# Mutations in an antibody Fv modelled against a Sphingomonas DUF6894 protein

The starting design is a 238-residue antibody Fv that has no reliable modelled placement on its target, a DUF6894 domain-containing protein from Sphingomonas.

Target sequence, which may be a single domain: MIQIVDRQEQLLYEPAMPIFHIHIINQHSDCPDPEGHDLIDLEVARRVAIAGVREFLAHEIVKKGMLDLRGRVNIEDDEGVILASFPFDDAINVVGRAAV

Starting design: VH: EVQLLESGGGLVQPGGSLRLSCGASGFTVSRHTMSWVRQAPQKGLEWVSGIKRKDGSTNYADSVKGRFTISRDNSRNTVYLQMNSLRAEDTAIYYCAKAYGALSLLFYLEYFGPWGQGTLVTVSS VL: DIVMTQSPDSLAVSLGERATINCKSSQSLVLFSDDDILLAWYQQKPGQPPKVLISWGDYRLSGVPDRFSGSGSGTDFTLTINSLQAEDVAVYFCQQLKSYPPTFGQGTRLEIK

Predicted structure:
């Protein structure tokens, strides 16, 4: 009973939600995120990062006809500590051909 | 503890002005995107205005553009909404909220929490 | 602006039964695939401000009971409350996350039958 009340109070007044910086890094240029984003937790930040990588790759396909998976995304806090990092490969599934 | 407390609501005649205040504790408002959202009985929830965390850029719903101004005072940890040329359709409970956003080249993702308790603005002859 | 329409405007459901609330958008809320749904759900209990329950269409926020779930695709979305509890009496709102301005459904009032 006491824990349920404390949990609800924490949910309503979540202290100091972290800012997440989602940096996209590839072979040719970085796409840094110096502004950062107010996101509720790291799991949401991962979903945002995956969507961002997919958007980046889709634009590269449209502009250059090229899918270049040599890159990664870093999710950092406001102090530059890397909270998560994954390669572009983790954001997509390639179907119908072996990796080149 | 994170708290948001709106004040400054009241009864005002059409064409009048009010300034709403949103005092924050438990976090620094200038580090977060802040928004005003209003709620009227038949119109439901309507986003009114926002102010971005880093560059302080502002945006407004079309229904309030040119009449309302959002601002913040970092020394007081407070967000304001200056409301001018008030109309009957501006009658609502006005909430201050911290906004969540997301990175996108094409999309801006905002949803809101935590919210303050709200302050009632009534515009009536 | 993206118009969000909820149905029904109100419903009454018996304790322990399933409540279903629908939300329709005037534009697709899919980012790249049906798994990336740009929608949030809010609960507003009497005398309280709204509280976000679900973001990204189906991501239940911490502390939200498992009986709440979100689903849908394209322009049609559903909030489901399995095994309704008395504390679930509230107005529920959907909100699109795709473009400015953020827009909300008109709300659905949920009551115990």
């Amino acid at each position: 009973m006491i824990q349920i009340v404390d949990r609800q109070e924490q949910l309503l007044y979540e202290p100091a939600m972290p800012i997440f910086h989602i940096h996209i890094i590839n072979q040719h240029s970085d796409c840094p995120d110096p502004e950062g984003h107010d996101l509720i937790d790291l799991e949401v930040a991962r979903r945002v990062a995956i969507a961002g990588v997919r958007e980046f790759l889709a634009h590269e396909i449209v502009k250059k006809g090229m899918l270049d998976l040599r890159g990664r995304v870093n999710i950092e806090d406001d102090e530059g500590v890397i909270l998560a990092s994954f390669p572009f490969d983790d954001a997509i599934n390639v179907v119908g051909r072996a990796a080149v | 503890e994170v708290q948001l407390l709106e004040s400054g609501g009241g009864l005002v005649q059409p064409g009048g002005s009010l300034r709403l205040s949103c005092g924050a504790s438990g976090f620094t408002v200038s580090r977060h995107t802040m928004s005003w959202v209003r709620q009227a009985p038949q119109k439901g929830l309507e986003w009114v205005s926002g102010i971005k965390r880093k560059d302080g850029s502002t945006n407004y719903a079309d229904s309030v553009k040119g009449r309302f101004t959002i601002s913040r005072d970092n020394s007081r940890n407070t967000v304001y909404l200056q409301m001018n040329s008030l109309r009957a359709e501006d009658t609502a409970i006005y909430y201050c909220a911290k906004a969540y956003g997301a990175l996108s080249l094409l999309f801006y993702l905002e949803y809101f929490g935590p919210w303050g308790q709200g302050t009632l603005v009534t515009v009536s002859s | 602006d993206i118009v969000m329409t909820q149905s029904p405007d109100s419903l009454a459901v018996s304790l322990g039964e399933r409540a279903t609330i629908n939300c329709k958008s005037s534009q697709s809320l899919v980012l790249f695939s049906d798994d990336d749904i740009l929608l949030a759900w809010y609960q507003q209990k009497p005398g309280q401000p709204p509280k976000v329950l679900i973001s990204w269409g189906d991501y239940r926020l911490s502390g939200v009971p498992d009986r709440f779930s979100g689903s849908g695709s394209g322009t049609d979305f559903t909030l489901t409350i399995n095994s309704l509890q008395a504390e679930d009496v509230a107005v529920y709102f959907c909100q699109q996350l795709k473009s400015y301005p953020p827009t909300f459904g008109q709300g659905t009032r949920l009551e115990i039958k």

Every statement about binding rests on a predicted interface, and neither structures nor outcomes are measured. Numbering is sequential within each chain, and binder residues are marked VH or VL. Each step mutates the parent, meaning the best design so far.

## Step 1: VL phenylalanine 32 to lysine

Against the parent, this mutation is predicted to leave the Fv a poorer binder. It replaces an aromatic ring in CDR-L1 with a flexible, positively charged side chain. Neither design is placed reliably, so contacts cannot explain the decline. The parent is kept.

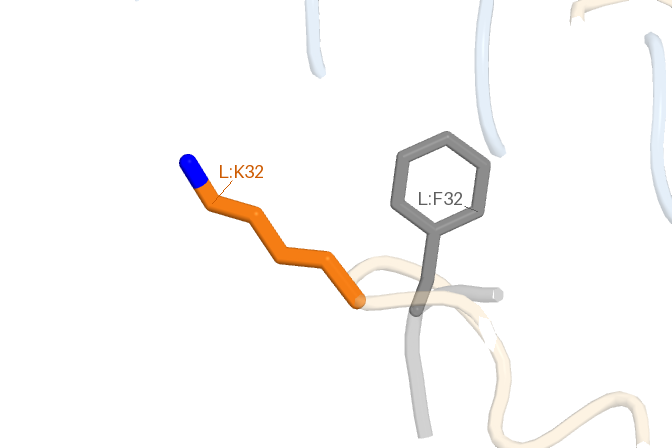
VL phenylalanine 32 to lysine, with the old binder laid onto the new pose, the old side chain gray and the new orange; target residues, blue in other close-ups, are too distant to draw. Dashes in these pictures mark polar contacts in a single prediction; the text follows the consensus of the predictions, so the two can differ.

## Step 2: VH leucine 105 to phenylalanine

The computed call for this mutation is no appreciable difference. The CDR-H3 side chain becomes larger and aromatic while staying hydrophobic, and the placement remains uncertain. The mutation is not carried forward.

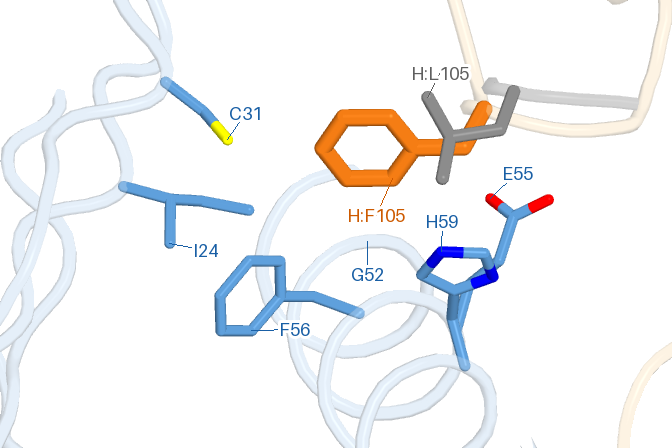
VH leucine 105 to phenylalanine, with target Ile24, Cys31, Gly52, Glu55, Phe56 and His59.

## Step 3: VH tyrosine 100 to threonine, glycine 101 to alanine, leucine 105 to isoleucine and leucine 106 to glycine

In this variant, interaction with the target is expected to be disfavoured. CDR-H3 gives up an aromatic ring and a leucine's worth of nonpolar surface, which may matter, but there is no dependable pose against which to check that inference. The parent stands.

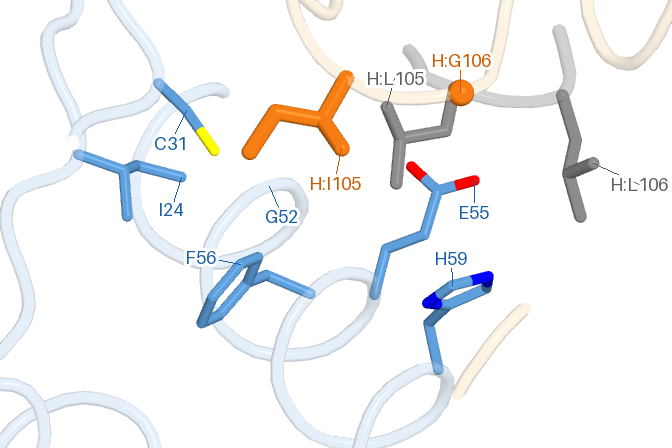
VH leucine 105 to isoleucine and leucine 106 to glycine, with target residues including Glu55, Phe56 and His59.

## Step 4: VH leucine 103 to isoleucine

This mutant is predicted to bind far more avidly than the parent, and replaces it. The Fv now adopts a defined pose, although VH Ile103 only grazes target His37. That contact hardly explains so large a gain. Isoleucine branches nearer the backbone than leucine and may favour a CDR-H3 shape that fits the target.

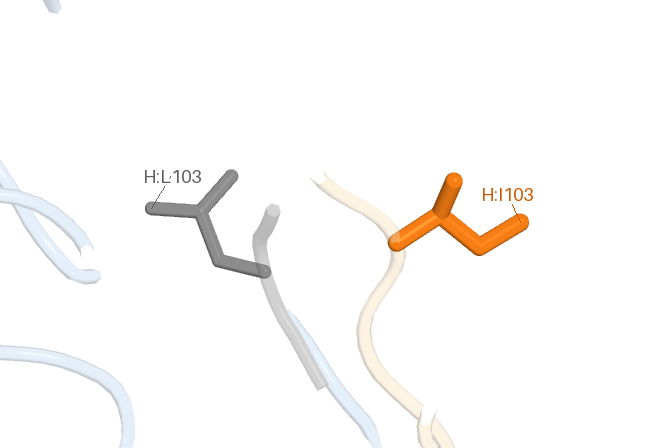
VH leucine 103 to isoleucine, with the old binder laid onto the new pose and no target residue near enough to draw.

## Step 5: VH phenylalanine 107 to tyrosine

If this mutation is introduced, the predicted verdict for binding is impairment. Either ring in CDR-H3 rests against target Ala51, and VH Lys54 gains a hydrogen bond to the backbone of target Pro34. These contacts do not account for the decline. Phenylalanine stays.

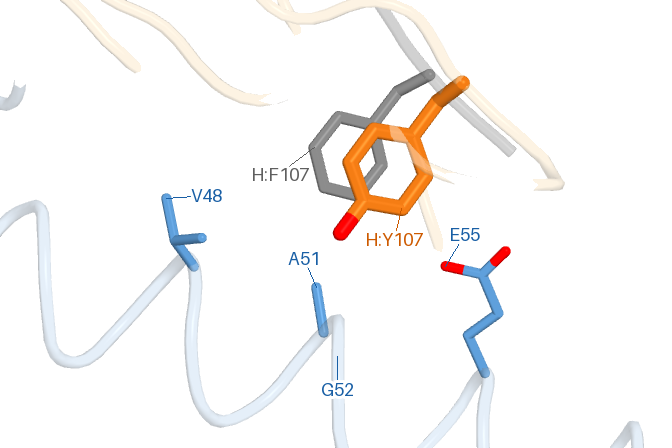
VH phenylalanine 107 to tyrosine, with target Val48, Ala51, Gly52 and Glu55.

## Step 6: VH threonine 33 to aspartate, leucine 106 to aspartate and glycine 113 to glutamate; VL tyrosine 100 to serine

Together, these mutations scarcely alter predicted affinity. VH Asp106 keeps the leucine's packing and backbone hydrogen bond with target Glu55, but brings like charges together. VH residue 33 still brushes target Asp38, VH Glu113 newly grazes target Ile40, and VL residue 100 has no steady contact in either form. VH Arg53 loses its packing against target Ile19. None of the mutations is kept.

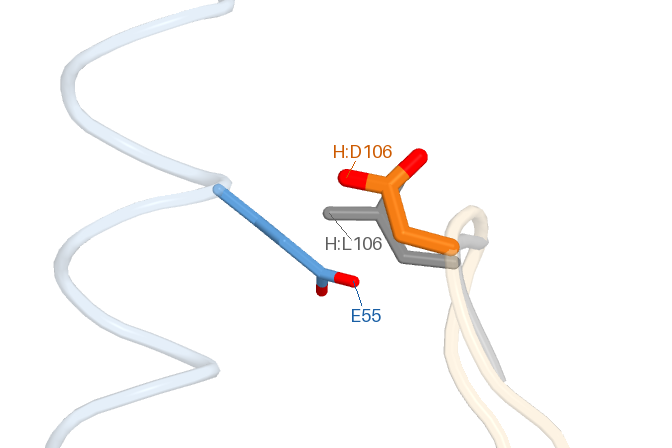
VH leucine 106 to aspartate, with target Glu55.

## Step 7: VH leucine 109 to lysine

Relative to the parent, this mutation is predicted to make a far poorer binder. The CDR-H3 leucine lightly touches target Leu39 and Val48, whereas the lysine variant has no reliable placement. A charge is probably costly beside these nonpolar side chains. Leucine is retained.

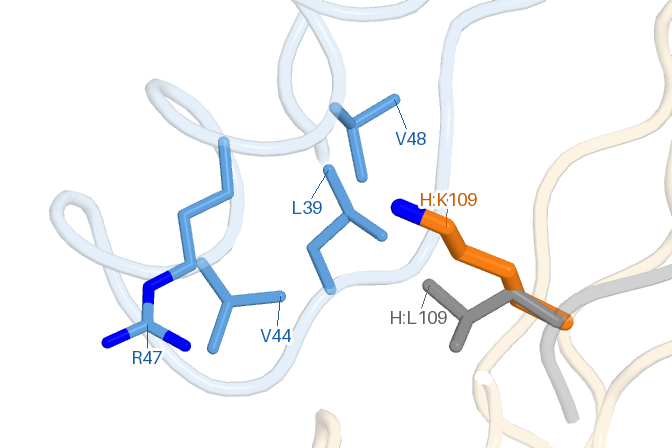
VH leucine 109 to lysine, with target Leu39, Val44, Arg47 and Val48.

## Step 8: VH glycine 101 to asparagine; VL leucine 31 to serine

For this pair, the computed call is far worse. VH Asn101 keeps the main-chain hydrogen bond with target Asp38 and also bonds to that backbone through its side chain, while VL Tyr59 gains a hydrogen bond to target Glu43. However, VL Ser31 loses the leucine's light contact with target Ala51, and VL Phe32 stops packing against target Ala51 and Arg54. Lost CDR-L1 packing may outweigh the new bonds, though neither mutation is tested alone. Both are dropped.

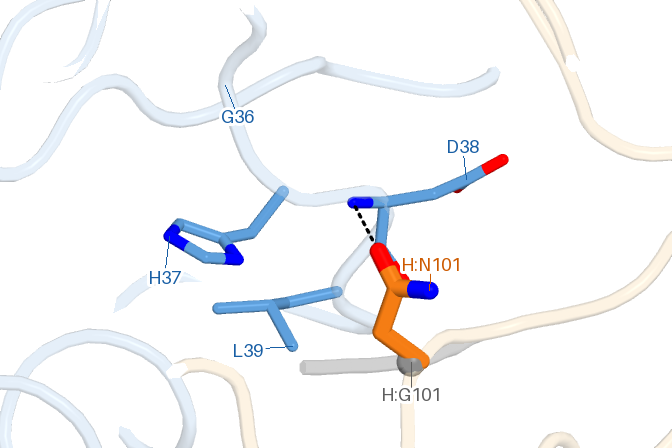
VH glycine 101 to asparagine, with target Gly36, His37, Asp38 and Leu39.

## Step 9: VH histidine 32 to glutamate and leucine 105 to asparagine; VL phenylalanine 32 to tyrosine and tyrosine 59 to serine

With these mutations, interaction is expected to be strongly disfavoured, and the pose becomes uncertain. In the parent, VH His32 hydrogen-bonds to target Asp38, VH Leu105 lies against target Glu55, VL Phe32 covers target Ala51 and Arg54, and VL Tyr59 meets target Asp41, Glu43 and Val44. Repulsion between VH Glu32 and target Asp38 is plausible, as is lost packing, but the effects cannot be separated. The parent stands.

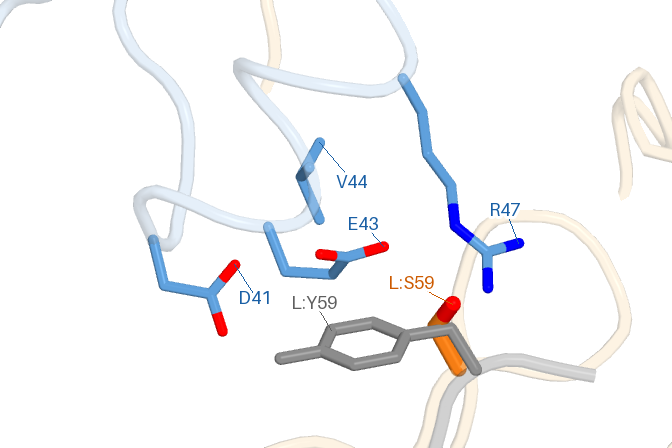
VL tyrosine 59 to serine, with the variant laid onto the earlier pose beside target Asp41, Glu43, Val44 and Arg47.

## Step 10: VH tyrosine 111 to serine; VL tyrosine 100 to serine

The double mutant should, by prediction, bind more avidly than the parent, and both mutations are carried forward. VH Ser111 only brushes target Ile40, where the tyrosine packs, and VL residue 100 in CDR-L3 still lacks steady contact. Elsewhere, VH Lys54 gains a salt bridge with target Glu35. The benefit may therefore be indirect and cannot be assigned to either serine.

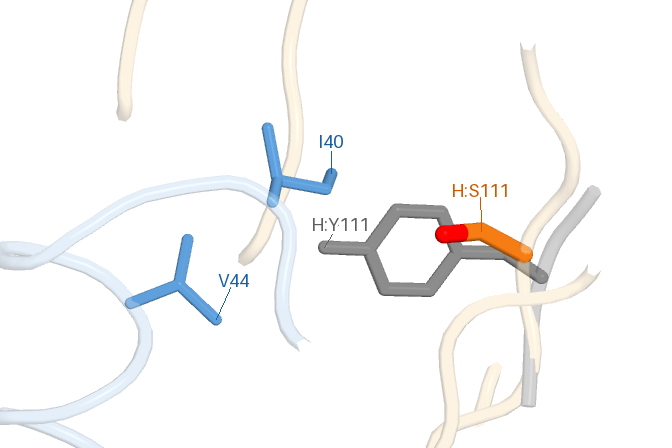
VH tyrosine 111 to serine, with target Ile40 and Val44.

## Step 11: VH tyrosine 100 to methionine and leucine 109 to methionine; VL phenylalanine 32 to aspartate and aspartate 58 to glutamine

If these mutations are introduced, the predicted verdict is severe impairment, with no dependable pose. They remove the ring of VH Tyr100 from target Asp38, Leu39 and Ile40, and that of VL Phe32 from target Ala51 and Arg54. They also replace the lightly contacting VH Leu109 and neutralise VL Asp58, a salt-bridge partner of target Arg47. Any of these losses could contribute. The parent is kept.

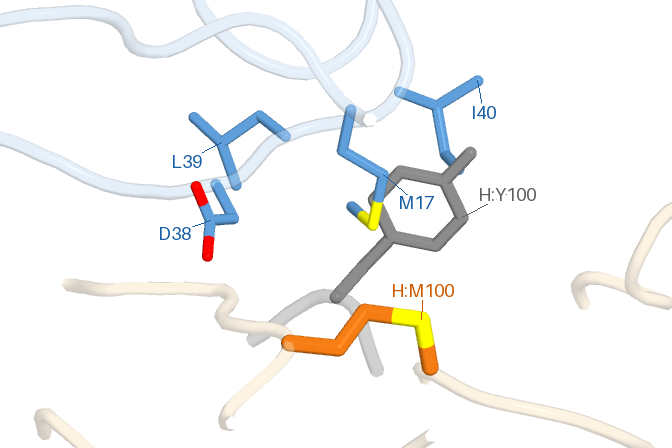
VH tyrosine 100 to methionine, with target Met17, Asp38, Leu39 and Ile40.

## Step 12: VL aspartate 35 to glycine

Within the Fv, this mutation leaves modelled affinity essentially unaltered. A glancing contact with target Arg47 disappears, while VL Asp34 and Asp36 gain salt bridges with target Arg54 and Arg47, respectively. The neighbouring CDR-L1 acids may compensate. Glycine is not adopted.

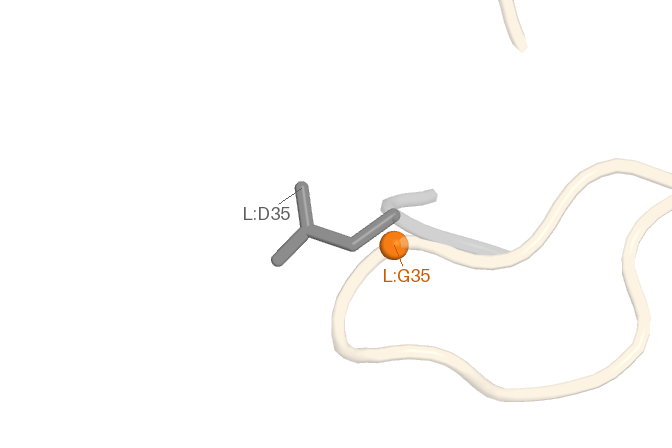
VL aspartate 35 to glycine, with no target residue near enough to draw.

## Step 13: VH phenylalanine 107 to tyrosine

Against the present parent, this mutation is predicted to leave binding about unchanged. Packing against target Ala51 gives way to light contact with target Val48 and Ala51. The same mutation is unfavourable in step 5, so its cost seems to depend on the surrounding sequence, but the added hydroxyl helps in neither case. Phenylalanine stays.

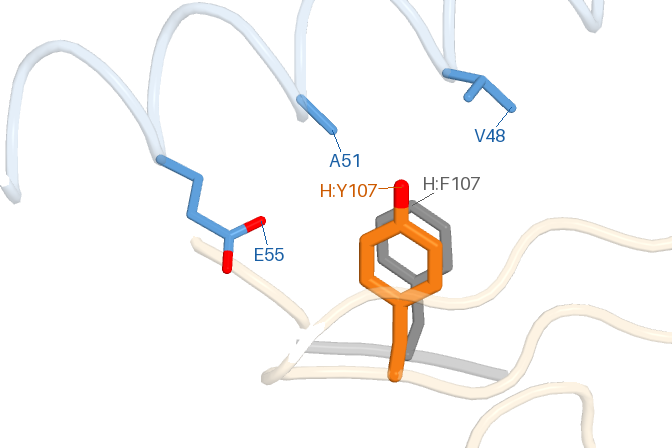
VH phenylalanine 107 to tyrosine, with target Val48, Ala51 and Glu55.

## Step 14: VH arginine 31 to tryptophan, glycine 101 to isoleucine and serine 104 to alanine; VL aspartate 35 to glutamate

The computed call for this set is little difference. VH residue 31 trades a salt bridge with target Asp78 for faint contact with target Glu14 and Ile19, and VH residue 104 loses its hydrogen bond to target Glu55. VH Ile101 preserves the main-chain bond with target Asp38, and VL residue 35 still grazes target Arg47. The lost polar contacts may be dispensable or offset by the other changes. The parent stands.

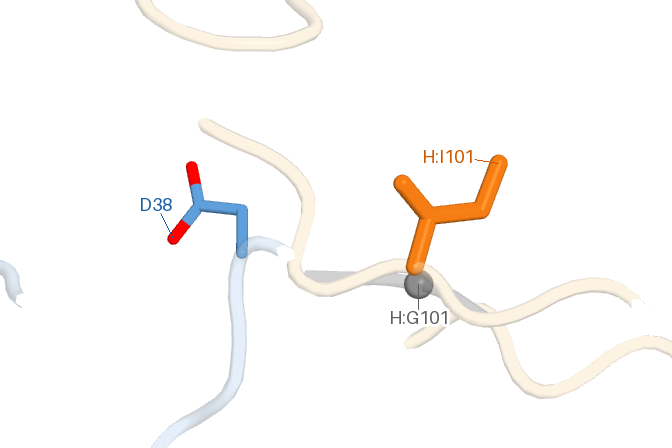
VH glycine 101 to isoleucine, with target Asp38.

## Step 15: VH histidine 32 to arginine, glycine 101 to threonine and serine 111 to phenylalanine; VL tyrosine 59 to leucine

In this variant, interaction is expected to be favoured, and all four mutations are kept. VH Arg32 in CDR-H1 replaces the histidine's hydrogen bond to target Asp38 with a salt bridge, bonds to the backbone of target Met17 and lies against target Ile19. VH Thr101 retains the main-chain bond with target Asp38. VH Phe111 restores packing against target Ile40, joined by VL Val52. VL Leu59 loses the tyrosine's contacts with target Asp41 but still covers target Glu43, Val44 and Arg47.

Elsewhere, target Arg47 gains a backbone hydrogen bond with VL Asp35 and a salt bridge with VL Asp36. VH Ala102 stops packing against target His37, and VH Leu106 loses its backbone bond to target Glu55. Better charge pairing and nonpolar coverage plausibly explain the gain, which belongs to the set as a whole.

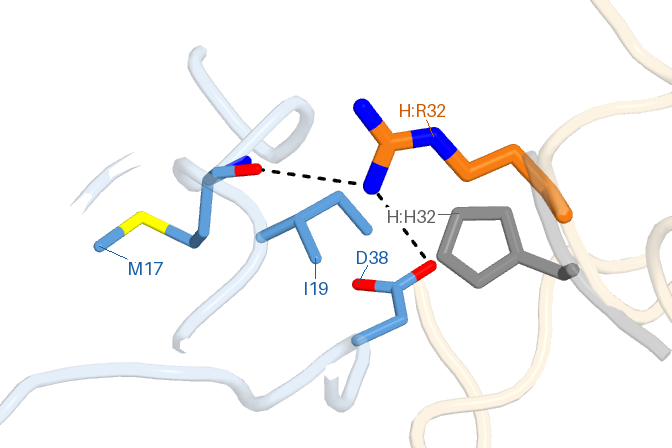
VH histidine 32 to arginine, with target Met17, Ile19 and Asp38.

## The resulting design and what the predictions favour

The step 15 design is the best overall and is predicted to bind far better than the start, with a confidently modelled interface. Its new residues are VH Arg32, Thr101, Ile103 and Phe111, and VL Leu59 and Ser100.

Final design: VH: EVQLLESGGGLVQPGGSLRLSCGASGFTVSRRTMSWVRQAPQKGLEWVSGIKRKDGSTNYADSVKGRFTISRDNSRNTVYLQMNSLRAEDTAIYYCAKAYTAISLLFYLEFFGPWGQGTLVTVSS VL: DIVMTQSPDSLAVSLGERATINCKSSQSLVLFSDDDILLAWYQQKPGQPPKVLISWGDLRLSGVPDRFSGSGSGTDFTLTINSLQAEDVAVYFCQQLKSSPPTFGQGTRLEIK

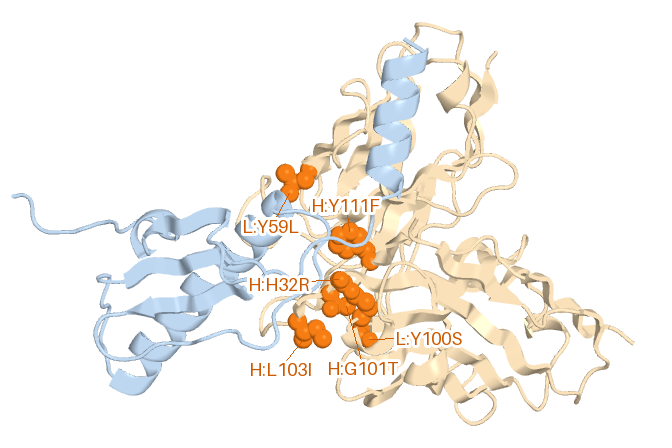
The final complex, with the target pale blue, the binder pale orange and side chains that differ from the start as orange spheres.

Along the target loop from Glu35 to Ile40, the predictions favour basic side chains at VH 32 and 98 to pair with target Asp38, and a main-chain hydrogen bond at VH 101, which several side chains support. Target Ile40 is covered by aromatic and aliphatic groups from VH Tyr100 and Phe111 and VL Val52 and Leu61, although a ring at VH 111 is not essential. Isoleucine at VH 103 gives the clearest single gain, perhaps by shaping CDR-H3.

Along the target helix from Glu43 to Glu55, they favour acidic VL Asp36 and Asp58 around target Arg47, hydrophobic packing from VL Trp56 and Leu59, and phenylalanine at VL 32 and VH 107 against target Ala51. They argue against lysine at VH 109 or VL 32 and offer no support for tyrosine at VH 107. Less certainly, because these occur only in combination, they discourage an acid at VH 32, serine at VL 31 and loss of the ring at VH 100.